# Designing a minibinder for a YCII-related domain

The target is a YCII-related domain-containing protein from the Bacteroidota/Chlorobiota group.

Target sequence: MKHFVVEIIYKASIEKISELRPVHREFLKKGYEKGLLLVSGPQTPQIGGIVIARAESMEEIAEYFSGDPYSTANAAHYQFIEFTPVSRQEFMNGWINDK

Starting binder: SREEFEEAVEENAREVHPLVKERLLRWYASGRLTDSDIGNAPRYERLYQEAAREALREVLERRRRAQ

All structures and binding effects here are computed predictions, not measurements.

## Around target I47 and K11

For binding, is the candidate with binder substitutions I38N and Y48T an upgrade or a downgrade?

Prediction: A downgrade from the starting design, our initial reference. Binder I38 (helix 2) rests against target I47, while Y48 (helix 3) lies on target Y10 and K11 and hydrogen-bonds to H77. The polar replacements probably offer too little nonpolar surface, though the candidate's position is uncertain.

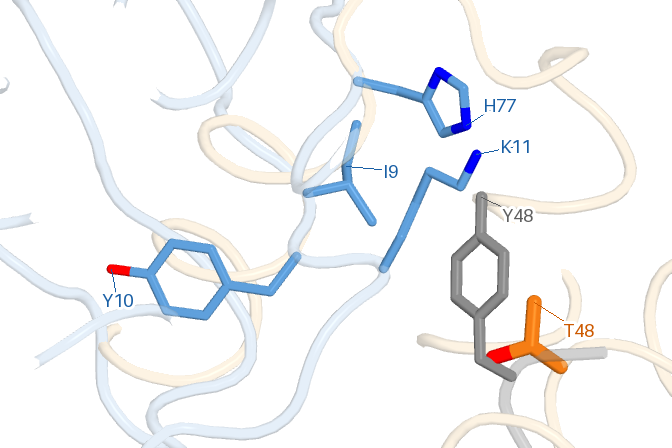
Y48T overlaid on the reference pose near target I9, Y10, K11 and H77, with the old side chain gray, the new orange and target residues blue. Only one of the repeated predictions is pictured each time, with dashes for its possible hydrogen bonds; the text counts only contacts that most of the models share.

Might the L24K, L33Y candidate be expected to bind more poorly?

Prediction: Yes, poorer binding is expected. In the reference, binder L24 (helix 1) covers target I47, which loop residue L33 only brushes. A charge may suit this greasy spot badly, but no dependable pose emerges.

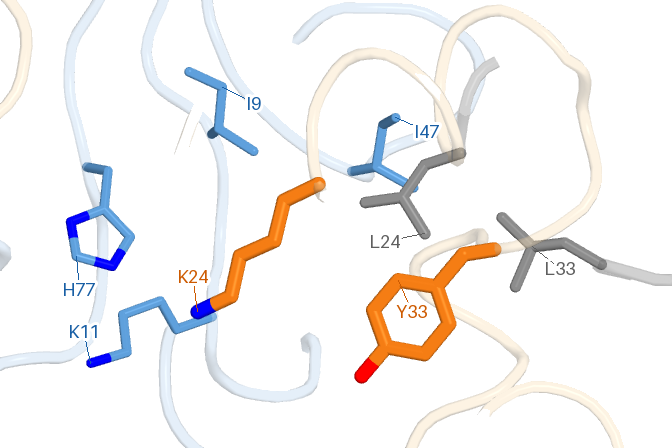
L24K and L33Y overlaid on the reference pose, with target I9, K11, I47 and H77.

## Target H77 and binder helix 3

What do R14E and N40D do to affinity?

Prediction: They raise it, and this candidate becomes the reference. Binder position 14 (helix 1), previously without a stable partner, now grazes target H77 and Y78, while loop position 40 leaves target S13. Binder H17 gains target K11 but loses its hydrogen bond to H77. These mixed shifts do not clearly explain the gain.

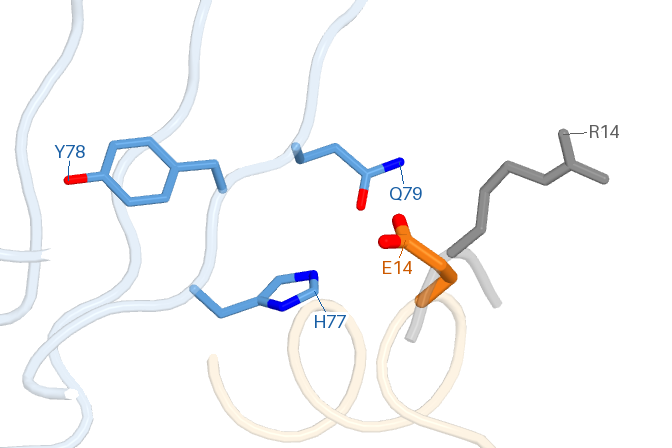
R14E beside target H77, Y78 and Q79.

Is adding E14Y and Y48W an upgrade or a downgrade?

Prediction: A large upgrade, giving a new reference. Binder Y14 settles against target H77, and its backbone hydrogen-bonds to Q79. Binder W48 keeps tyrosine's contact with target K11, adds A12 and hydrogen-bonds to the Y10 backbone, a bond binder Y44 gives up. Broader aromatic coverage plausibly helps, though the two substitutions share the credit.

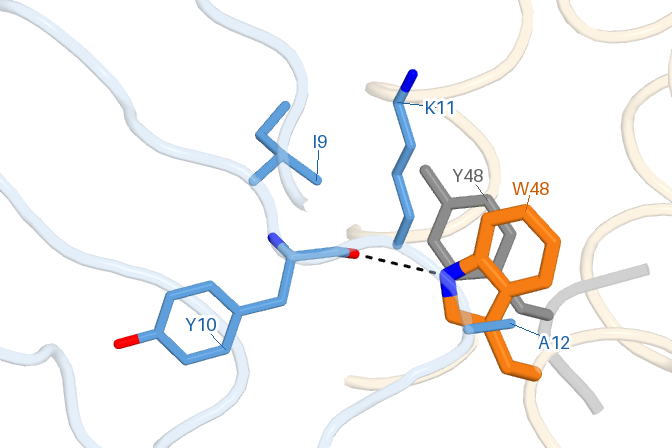
Y48W beside target I9, Y10, K11 and A12.

Might A41G with Q49I, both in helix 3, weaken binding?

Prediction: Yes, greatly. Binder position 41 only skims the target near E15, and position 49 has no lasting contact, before or after. Yet binder Y44 loses target I14, and W48 loses target A12. Glycine may loosen the helix that carries both rings.

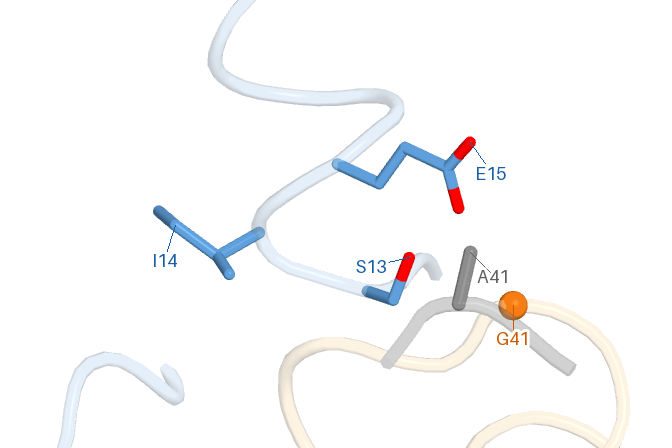
A41G near target S13, I14 and E15.

## Target P45 and the face of binder helix 1

What happens to affinity with L25M and Q49I?

Prediction: It falls sharply. Binder L25 (helix 1) sits on target P45 and I47, whereas methionine only grazes Q43 and I47. I49 still finds no partner. The flexible methionine may fill this site less well.

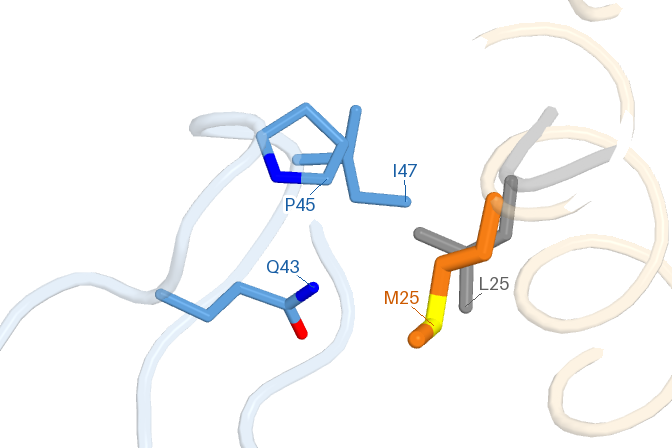
L25M with target Q43, P45 and I47.

Is L25M paired with A41G an upgrade or a downgrade?

Prediction: A steep downgrade. Here methionine keeps target P45 and I47 and G41 stays peripheral, so their own contacts explain little. Binder Y44 and W48 again lose target I14 and A12, respectively. No single substitution is common to this candidate and the previous two, suggesting that more than one is costly.

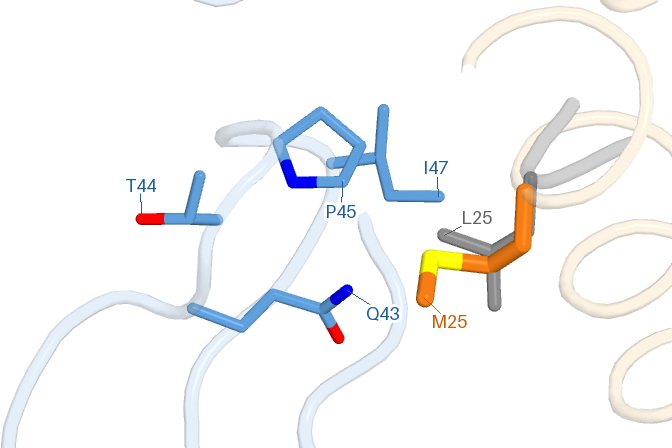
L25M with target Q43, T44, P45 and I47.

Should Y14E with Q49I bind more poorly?

Prediction: Yes, much more poorly. Glutamate hardly reaches target H77, the backbone bond to Q79 disappears, and I49 remains unengaged. This fits a preference for the ring at binder position 14, although Q49I may contribute.

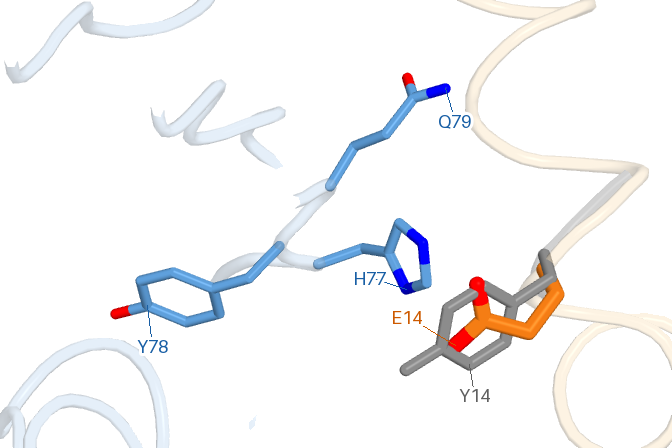
Y14E beside target H77, Y78 and Q79.

What do H17I and L25F do to affinity?

Prediction: They reduce it greatly. Binder H17 (helix 1) spans target I9, K11 and H77, but isoleucine misses K11. Phenylalanine, despite its size, makes only glancing contact with target P45 and I47. Shape seems to matter beyond hydrophobicity.

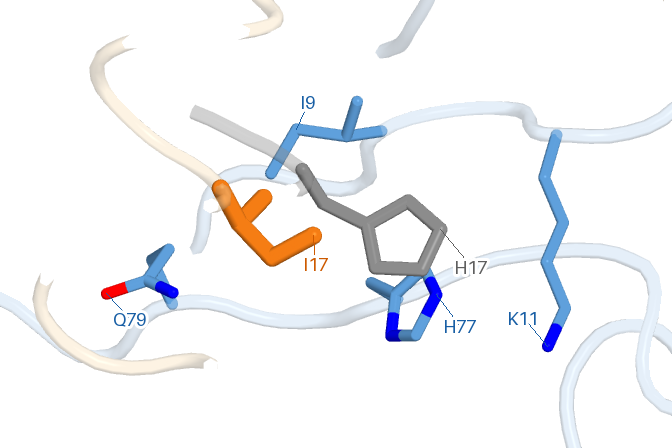
H17I among target I9, K11, H77 and Q79.

## The rim near target H77 and A12

Is the A13S, E45R candidate an upgrade or a downgrade?

Prediction: A major downgrade. In the reference, binder A13 (helix 1) just brushes target H77, and E45 (helix 3) brushes A12. Such light contacts do not explain the loss, and the candidate cannot be placed reliably.

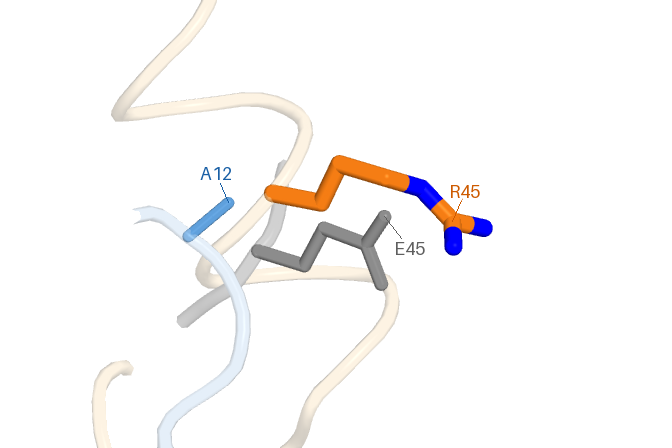
E45R overlaid on the reference pose near target A12.

Might A13S with Y44R be expected to bind more poorly?

Prediction: Yes, far more poorly. Binder Y44 (helix 3) bridges target I14 and I47, nonpolar partners that probably suit a ring better than a charge. The new pose is uncertain, however, and A13S is present again.

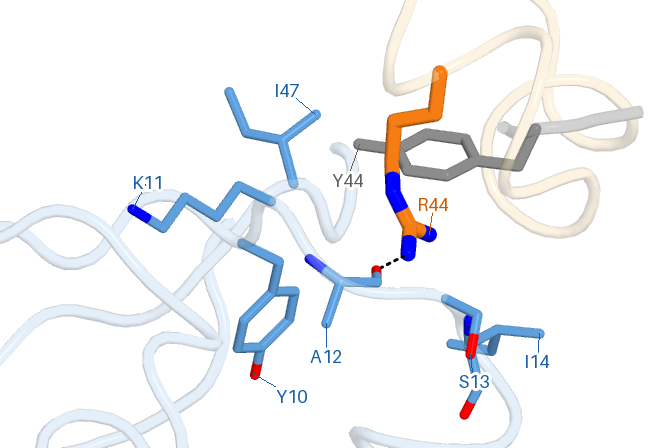
Y44R near target Y10, K11, A12, S13, I14 and I47.

## Binder helix 1 and its flanking contacts

How does affinity respond to Y14F and P18V?

Prediction: It drops steeply. In the reference, binder Y14 leans on target H77, and P18 on target Q79. Removing the hydroxyl or the proline's backbone constraint could disturb this stretch, but with no trustworthy pose the cause stays open.

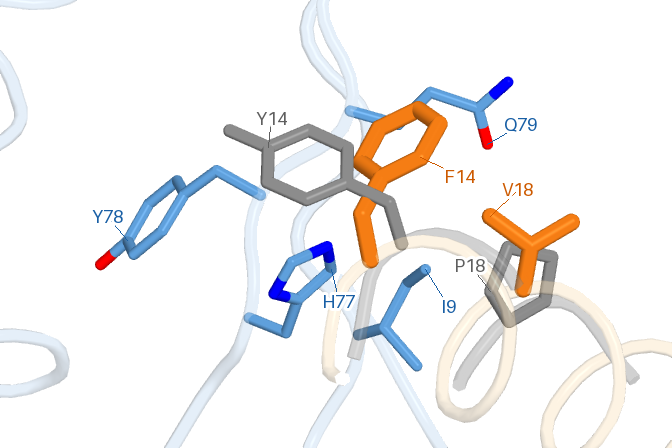
Y14F and P18V with target I9, H77, Y78 and Q79.

Are A13R and K21S together an upgrade or a downgrade?

Prediction: A large downgrade. Binder R13 lies more fully against target H77 than alanine does. Binder K21 (helix 1), however, forms a salt bridge with target E7 and a hydrogen bond to Q43. Serine keeps the I9 contact and hydrogen-bonds to E7, but loses the charge pairing and Q43, a likely cost.

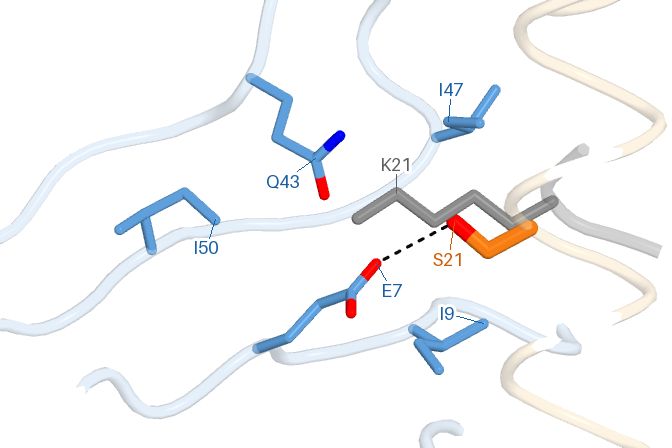
K21S among target E7, I9, Q43, I47 and I50.

Would H17W with A41G bind more poorly?

Prediction: Yes, though less severely than the other A41G candidates. Tryptophan retains histidine's partners, target I9, K11 and H77, while G41 only skims S13. Despite new hydrogen bonds elsewhere, binder E10 loses its salt bridge with target K11, and W48 its bond to the target Y10 backbone. The larger ring may displace its neighbors.

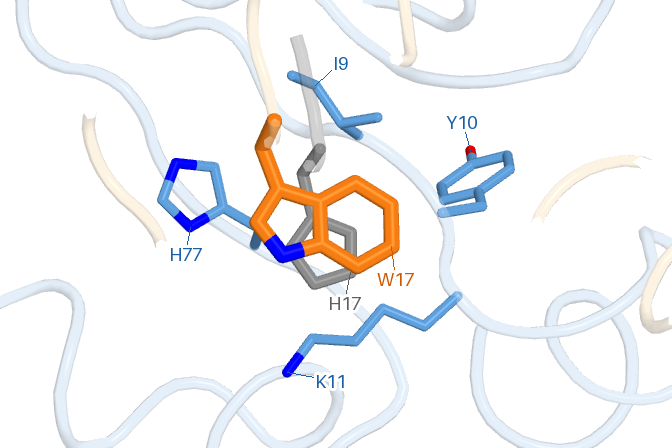
H17W beside target I9, Y10, K11 and H77.

What do E10G and L25V do to affinity?

Prediction: They lower it greatly. Glycine removes the helix 1 carboxylate that pairs with target K11, and valine shortens the side chain covering target P45 and I47. Either could matter, and the candidate's placement is unresolved.

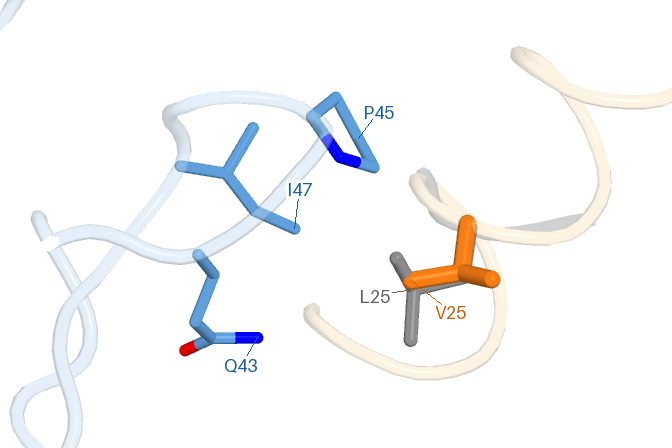
L25V near target Q43, P45 and I47.

Is L25I with W48V an upgrade or a downgrade?

Prediction: A severe downgrade. Isoleucine slips off target P45 and only grazes Q43 and I47. Valine holds none of tryptophan's contacts with target Y10, K11 and A12. As with threonine earlier, a small side chain seems unable to reach from binder position 48.

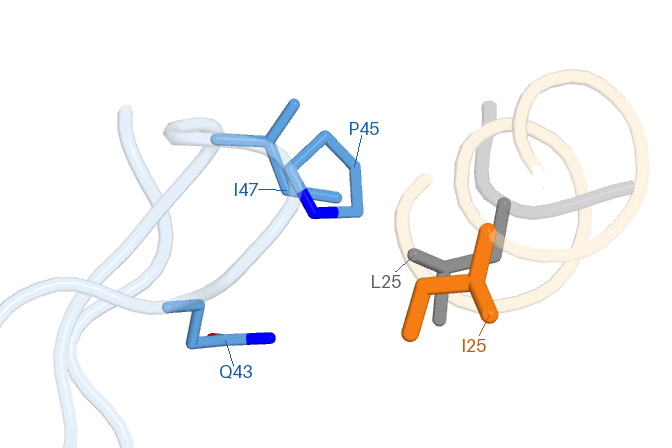
L25I with target Q43, P45 and I47.

## What the target wants

The best design carries R14Y, N40D and Y48W. It has a confidently modelled interface and is predicted to bind far better than the starting design.

Final binder: SREEFEEAVEENAYEVHPLVKERLLRWYASGRLTDSDIGDAPRYERLWQEAAREALREVLERRRRAQ

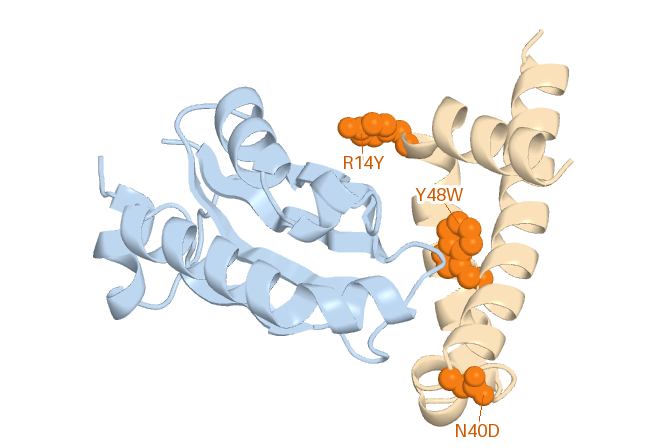
The final complex, with the target pale blue, the binder pale orange and side chains that differ from the start as orange spheres.

The predictions favor aromatic side chains at binder positions 14 and 48: tyrosine against target H77, and tryptophan along target Y10 to A12. Between them, binder H17 covers target I9, K11 and H77, with P18 on target Q79.

They also favor a nonpolar cover for target P45 and I47, supplied by binder L24, L25, Y28 and I38, with Y44 extending to target I14. Leucine appears to suit position 25 best among those tried. Complementary charges complete the interface, pairing binder E10 with target K11 and binder K21 with target E7.

Substitutions always come in pairs here, so individual preferences remain inferences. With that caution, the predictions argue against shrinking the aromatic anchors, putting charges on the nonpolar patch, removing the salt bridges, introducing glycine into helices, or treating lightly contacting positions as free to change.